Student: The target is general transcription and DNA repair factor IIH subunit TFB5, from an unclassified Rotaria.

Target sequence: MVNVVKGSLIKCDPAVKQYLVYLDETLAFGEKFILHNLDEQHLFVQTSAVPMIKEKLQEQIDKISYDSAQTK

Starting minibinder: MGVYTIELVKQPDGTFLMVVRYENKRPVLRGRAYPRYRNNSFRFRYVRLPGVSLRERRRVARMFERPLAVLLRALAQ

Computed backbone of the complex, before any changes:
């Protein structure tokens, strides 16, 4: 009987949420990490996945910034 | 964006103890959720935390009560 539940709540824009759902569906981290899809701006995830999620999002932010710098 | 650690402990009486921490640091919300009989919903009661004003507690509660209610409904099933 499970009496204790731990995890991390991520609040993010719906576009960011869709990206995270994509990573979960494709097993980008090797396993499912989304425990519950709560609403359009909230996900309940395994806390161990948080560092990887932050890293992946930063990579996307860096790509956008780099691409913008490449334009005249 | 915002990342909060949530810990829920189901009690024998069917209520849940709750702790919400910002970035797994200090608690920003602590309390208990009481199931309502007819609406599959929850009533929340919060504990006074050191260094957290009533205004701050109300602000944080507004951010989390809806997603917490969804999570608790999933767990109460």
């Amino acid at each position: 009987m499970v009496n204790v539940v731990k995890g991390s709540l991520i609040k993010c824009d719906p576009a960011v949420k869709q990206y995270l759902v994509y990573l979960d569906e494709t097993l980008a981290f090797g396993e499912k990490f989304i425990l519950h899809n709560l609403d359009e701006q909230h996900l309940f995830v395994q806390t161990s996945a948080v560092p990887m999620i932050k890293e992946k999002l930063q990579e996307q932010i860096d790509k956008i910034s780099y691409d913008s710098a490449q334009t005249k | 964006m915002g990342v909060y650690t949530i810990e829920l402990v189901k009690q024998p009486d069917g209520t849940f103890l709750m702790v919400v921490r910002y970035e797994n640091k200090r608690p920003v919300l602590r309390g208990r959720a009481y199931p309502r009989y007819r609406n599959n919903s929850f009533r929340f009661r919060y504990v006074r935390l050191p260094g957290v004003s009533l205004r701050e507690r109300r602000r944080v509660a507004r951010m989390f009560e809806r997603p917490l209610a969804v999570l608790l409904r999933a767990l109460a099933q």

All structures and outcomes here are computed predictions, untested by experiment.

The first design makes V9T and K10T in the binder's first strand, where V9 rests on target V4 and K10 pairs backbones with target N3. Does this weaken or strengthen the association?

Tutor: It is predicted to do neither, so the start remains the working design. T9 only grazes the target, while T10 keeps the pairing and adds a hydrogen bond to target N3. Backbone pairing probably makes position 10 forgiving.

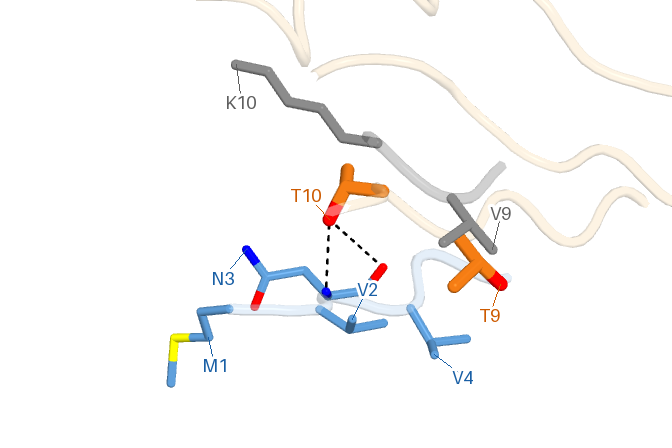
V9T and K10T beside target V2, N3 and V4, with old side chains gray, new ones orange and target residues blue. These views use one predicted model apiece and draw its polar contacts as dashes; the description keeps to bonds found in a majority of the models.

Student: In the binder's helix, R66 has no lasting contact and A74 brushes target H36. Is binding preserved, improved or reduced following R66K and A74Q?

Tutor: Preserved, in the prediction, and neither is kept. Q74 hydrogen-bonds to target H36 and K66 stays free, while binder G2 loses its backbone bond to target K11.

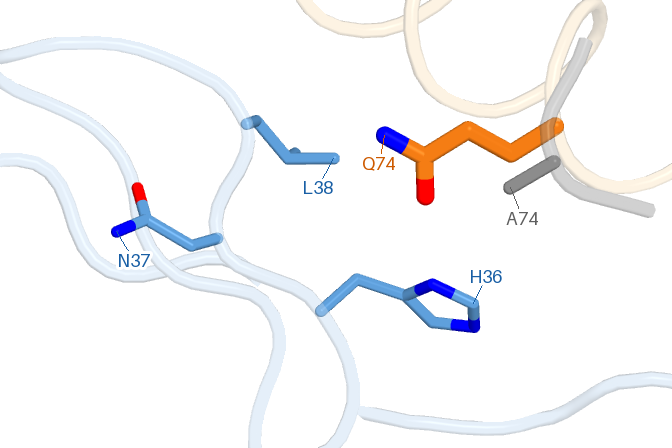
A74Q beside target H36, N37 and L38.

Student: Next come K10R, at the position paired with target N3, and F64V, where the helix meets target L9. Does this variant bind more tightly than the working design?

Tutor: Yes, it is predicted to bind far more tightly, and it becomes the working design. R10 keeps the pairing, V64 still meets target L9, and binder T5 gains a hydrogen bond to target S8, though G2's backbone bond goes. A smaller hydrophobic residue may seat the helix better, but neither substitution can be credited alone.

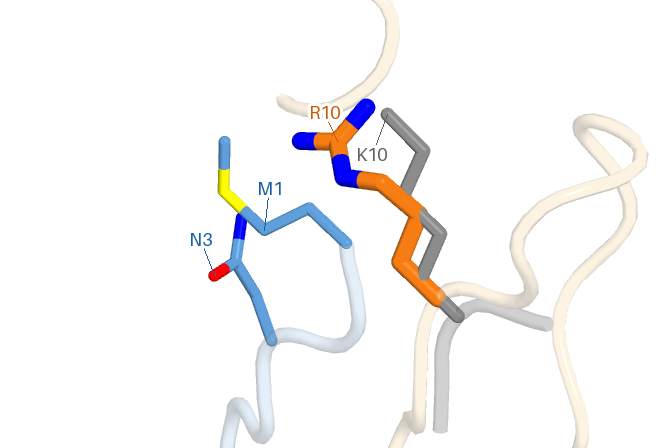
K10R beside target M1 and N3.

Student: Binder V9 lies against target V4, and V64 against target L9. Is binding better after V9E and V64D, or not?

Tutor: Not. It is predicted to be far worse, so both valines stay. E9 reaches target V2 and V4, but D64 leaves target L9, and binder I6 loses target F44. A carboxylate probably suits this hydrophobic patch poorly, since burying it means stripping away its water.

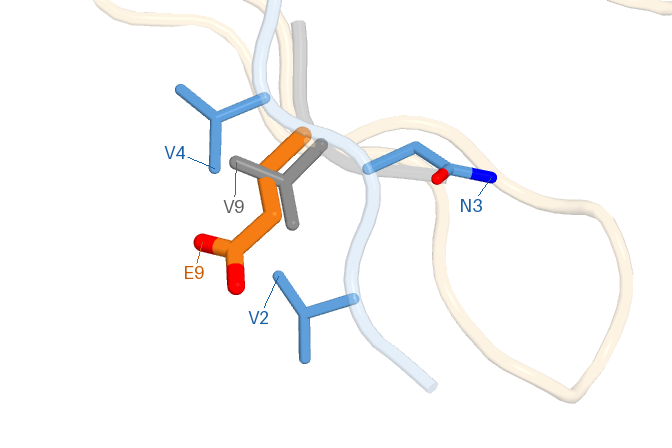
V9E beside target V2, N3 and V4.

Student: Strand residue V3 touches target V50, and helix residue L71 sits among target H36, L38 and F44. Do V3M and L71F weaken or strengthen the association?

Tutor: They greatly weaken it in the prediction and are dropped. The binder cannot be placed reliably, so there are no new contacts to read. Either larger side chain might overfill a snug site.

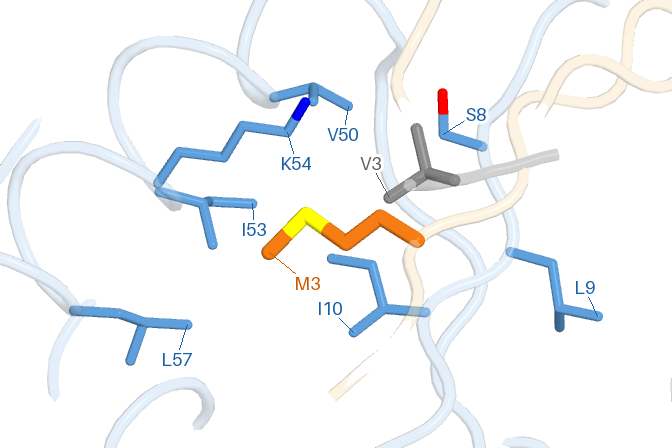
V3M with target I10, V50, I53 and K54.

Student: Binder N24, in a loop, has no stable contact, while P67 in the helix touches target L9 and H42. What happens to binding following N24W and P67L?

Tutor: Predicted binding is sharply reduced, and neither is kept. W24 reaches target V50, and L67 lies on target H36, L38 and F44. Binder V70 and L71 lose their respective contacts with target L38 and H36, suggesting that the helix is displaced.

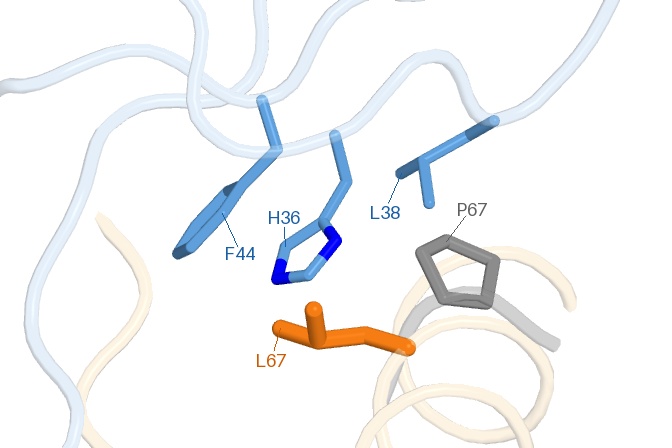
P67L near target H36, L38 and F44, with the old binder laid onto the new pose.

Student: Binder I6 pairs backbones with target G7 and nestles against target L9 and F44, while R10 pairs with target N3. Does the I6R and R10E variant bind more tightly?

Tutor: No, predicted binding is far weaker, with no dependable bound arrangement, so both are discarded. Putting arginine against those hydrophobic residues is a likely cause, although the charge reversal at position 10 may contribute.

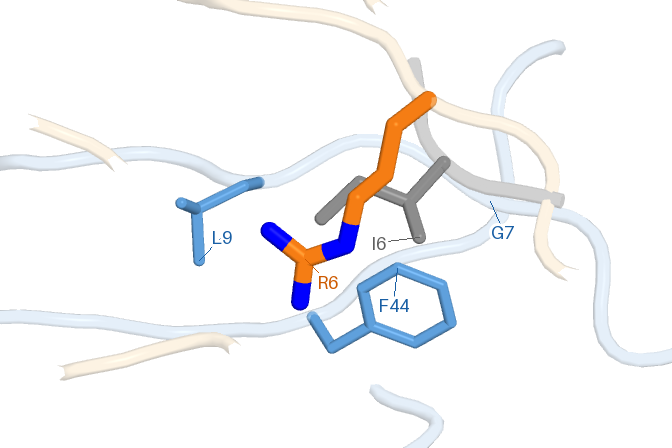
I6R with target G7, L9 and F44.

Student: Is binding better after N24F, at the free loop position, and A74G, where the helix skims target H36?

Tutor: No, it is computed to be worse, and the working design stands. F24 touches target T47 and V50, while G74 holds no contact. Glycine may destabilize the helix, or an aromatic residue may be unwelcome at position 24, which would also fit N24W.

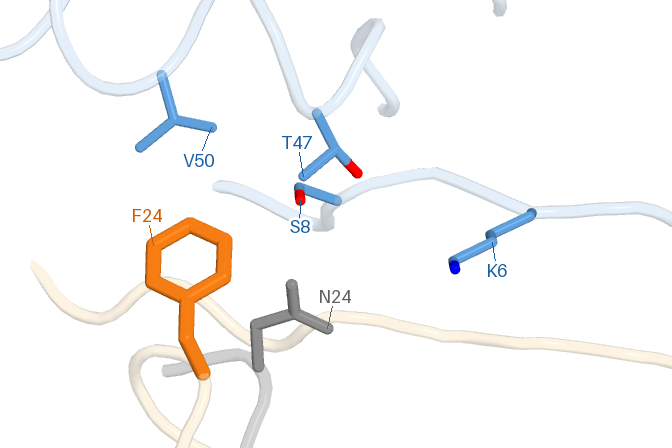
N24F near target S8, T47 and V50.

Student: V9Q changes the strand residue on target V4, and P67V the helix residue on target L9 and H42. Do they weaken or strengthen the association?

Tutor: They weaken the modelled association greatly and are dropped. Q9 still touches target V4, but V67 trades target H42 for L38, which binder L71 loses. Both proline replacements accompany rearranged helix contacts, so proline may set the fit, though neither is tested alone.

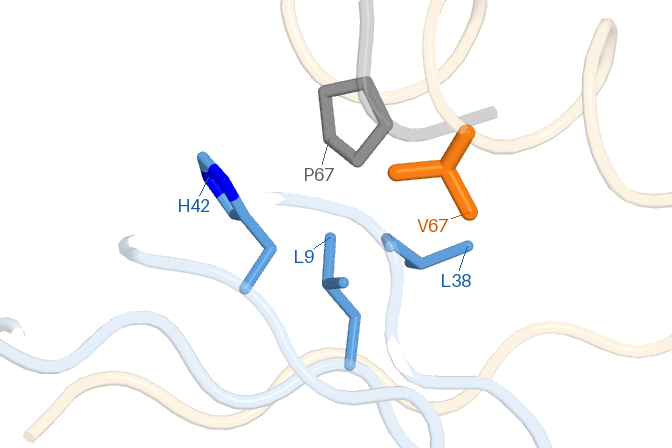
P67V beside target L9, L38 and H42.

Student: At the binder's tip, M1 touches target K54 and L57, and in the strand E7 touches target V4. Is binding preserved, improved or reduced following M1W and E7F?

Tutor: Reduced, by prediction, so neither stays. W1 spreads over target I10, C12, I53, K54 and L57, and F7 meets target V4 and K6. These broader contacts do not explain the decline.

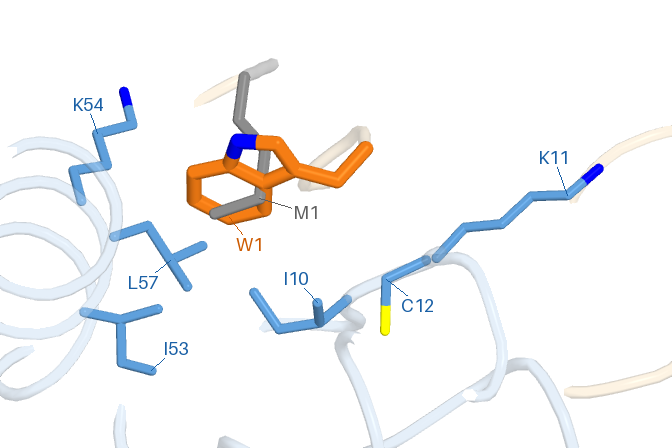
M1W near target I10, C12, I53, K54 and L57, with the old binder laid onto the new pose.

Student: Neither K25, in a binder loop, nor R36, in its third strand, has a lasting target contact. Does the K25G and R36D variant bind more tightly?

Tutor: Yes, it is predicted to, and it becomes the working design. Neither new residue engages the target. Binder M1 gains target I10 and G2 regains its backbone bond to target K11, while T5 loses its bond to target S8. The benefit seems indirect, perhaps through loop geometry or reduced positive charge.

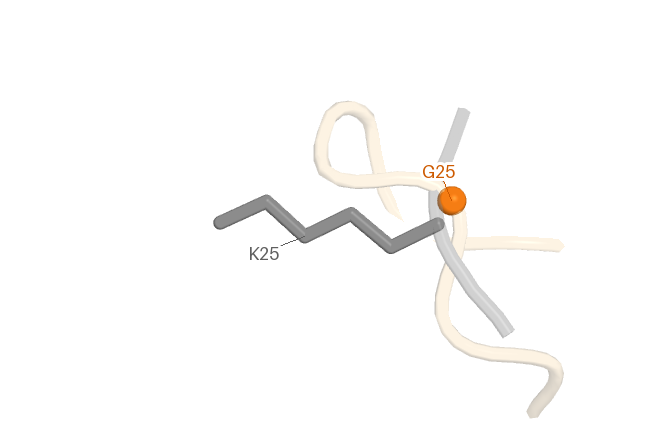
K25G, with no target residue close enough to be drawn.

Student: Strand residue Y4 pairs backbones with target L9, and A74 grazes target H36. Is binding better after Y4N and A74L, or not?

Tutor: Not better. It is unchanged in the prediction, and neither is adopted. N4 keeps the pairing, and L74 settles against target H36. The tyrosine ring appears dispensable.

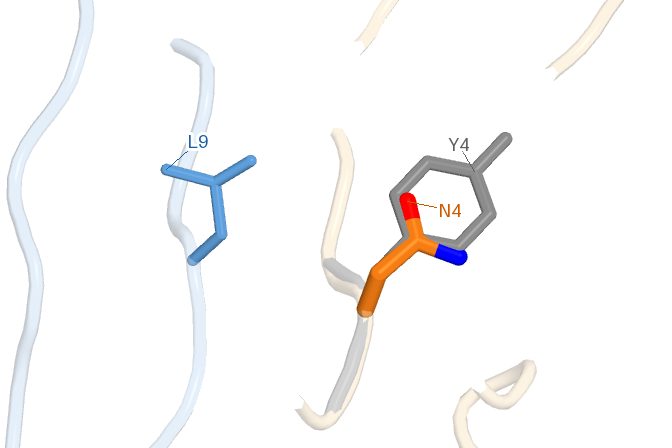
Y4N beside target L9.

Student: In the helix, R66 is free and V70 touches target L38. Do R66K and V70I weaken or strengthen the association?

Tutor: They are predicted to do neither, so the working design stands. I70 keeps target L38 and adds D39, which K66 just brushes. Both substitutions conserve the chemistry, which probably explains the tolerance.

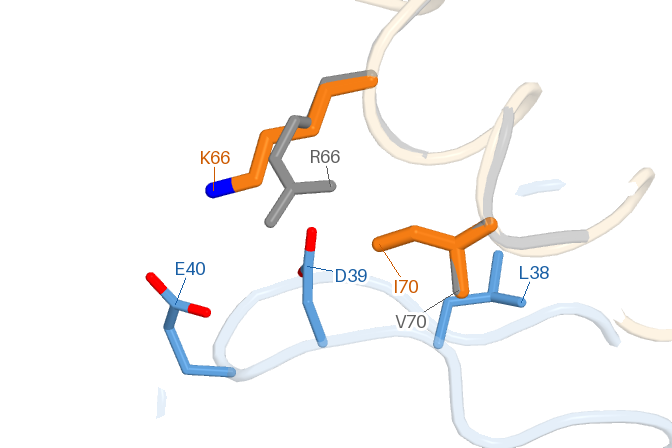
V70I and R66K near target L38, D39 and E40.

Student: Binder G2 starts the strand by pairing with target K11, and V70 rests on target L38. How does binding fare following G2E and V70A?

Tutor: Predicted binding is preserved, and neither is carried forward. E2 keeps the backbone bond and A70 still reaches target L38, so size seems to matter little at position 70.

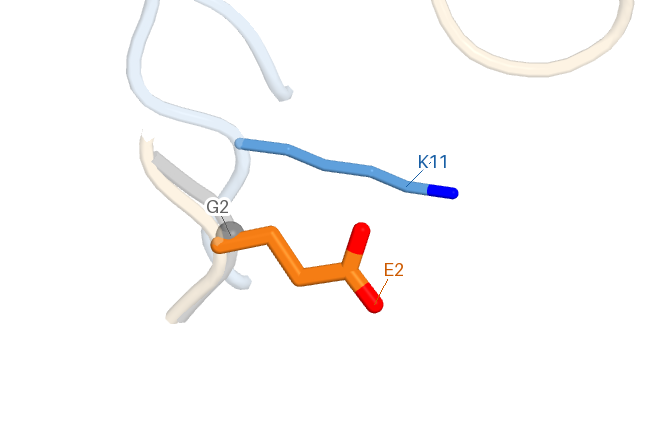
G2E beside target K11.

Student: G2I changes that same partner of target K11, and M63E a helix residue that skims target H42. Does this variant bind more tightly?

Tutor: No, modelled binding is essentially unchanged, and both are left out. I2 keeps the pairing and leans on target K11, with which E63 forms a salt bridge. If exposed to water, such a bridge may bring little net gain.

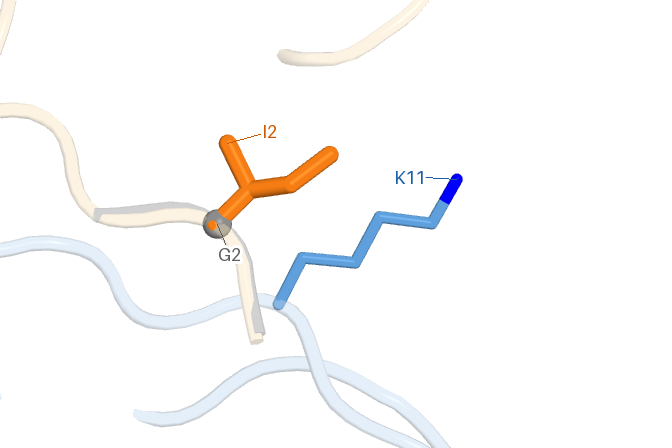
G2I beside target K11.

Student: Binder M1 now touches target I10 and K54, while strand residue T5 grazes target G7, S8 and T47. Is binding better after M1P and T5P?

Tutor: Not better. The prediction is about the same, so neither is kept. P1 meets target L57, and P5 brushes target G7 and S8. Proline often disrupts strands, but the backbone at position 5 probably faces away from the pairing.

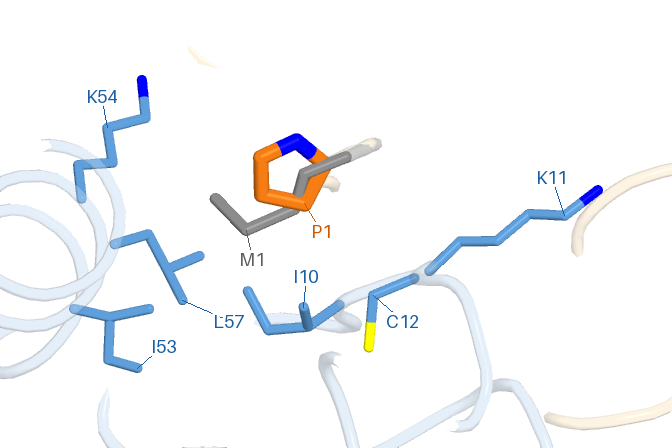
M1P near target I10, K54 and L57.

Student: Late in the helix, A74 brushes target H36 and L75 touches target V5. Do A74L and L75I weaken or strengthen the association?

Tutor: Neither, as computed, and the working design stands. L74 rests on target H36 and I75 keeps target V5. Once again, closer contact with that histidine brings no evident benefit.

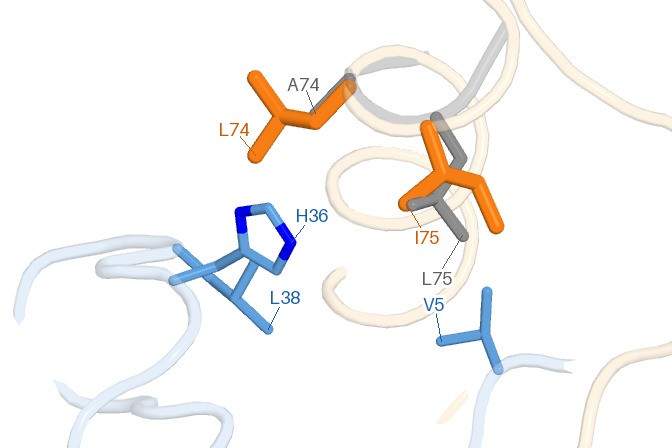
A74L and L75I near target V5, H36 and L38.

Student: With binder M1 on target I10 and K54, and Y4 paired with target L9, is binding preserved, improved or reduced following M1L and Y4I?

Tutor: Reduced, in the prediction, so both are dropped. L1 keeps methionine's partners and adds target L57, while I4 both pairs with and leans on target L9. The contacts offer no clear reason for the loss.

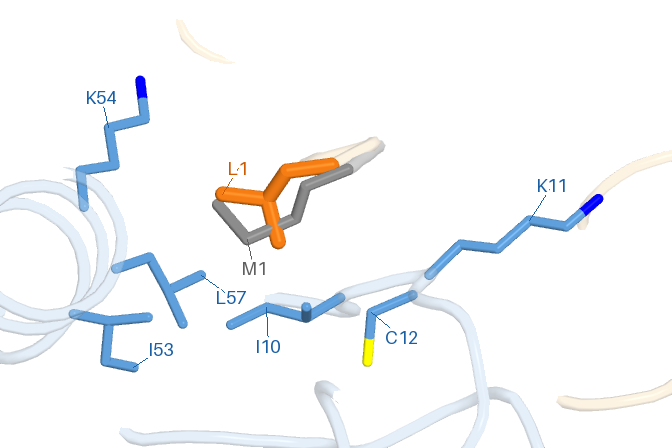
M1L near target I10, K54 and L57.

Student: Which design ranks highest overall?

Tutor: The one carrying K10R, F64V, K25G and R36D. It is predicted to bind far better than the start, with a confidently modelled interface.

Its sequence: MGVYTIELVRQPDGTFLMVVRYENGRPVLRGRAYPDYRNNSFRFRYVRLPGVSLRERRRVARMVERPLAVLLRALAQ

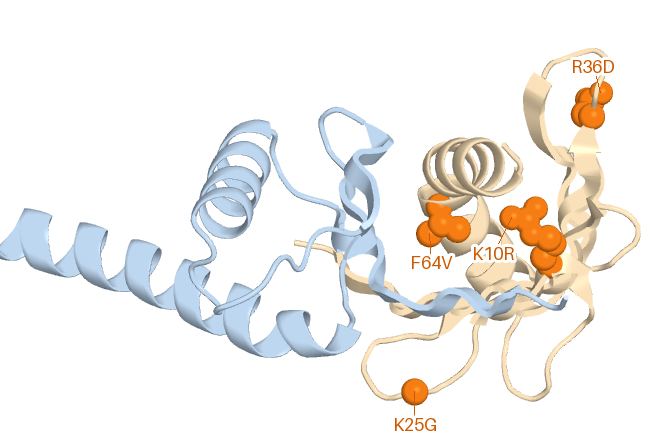
The whole final complex, with the target pale blue, the binder pale orange and side chains that differ from the start as orange spheres.

Student: What does this target want from a binder?

Tutor: The predictions favor a strand that extends the target's sheet, with binder positions 2, 4, 6, 8 and 10 pairing to target K11, L9, G7, V5 and N3. Alongside it they favor modest nonpolar side chains: V3 on target V50, I6 on target L9 and F44, V64 and P67 on target L9, and L71 on target H36, L38 and F44. Binder E23 adds a salt bridge to target K54.

Binder positions 2, 70 and 74 accept several side chains, position 9 takes valine or threonine, and position 75 leucine or isoleucine. Because substitutions come in pairs, individual blame is uncertain, but the predictions disfavor charge at 6 or 64, extra bulk at 3 or 71, aromatics at 24, and replacing P67. They favor preserving the fit on the hydrophobic patch over adding contacts around its edge.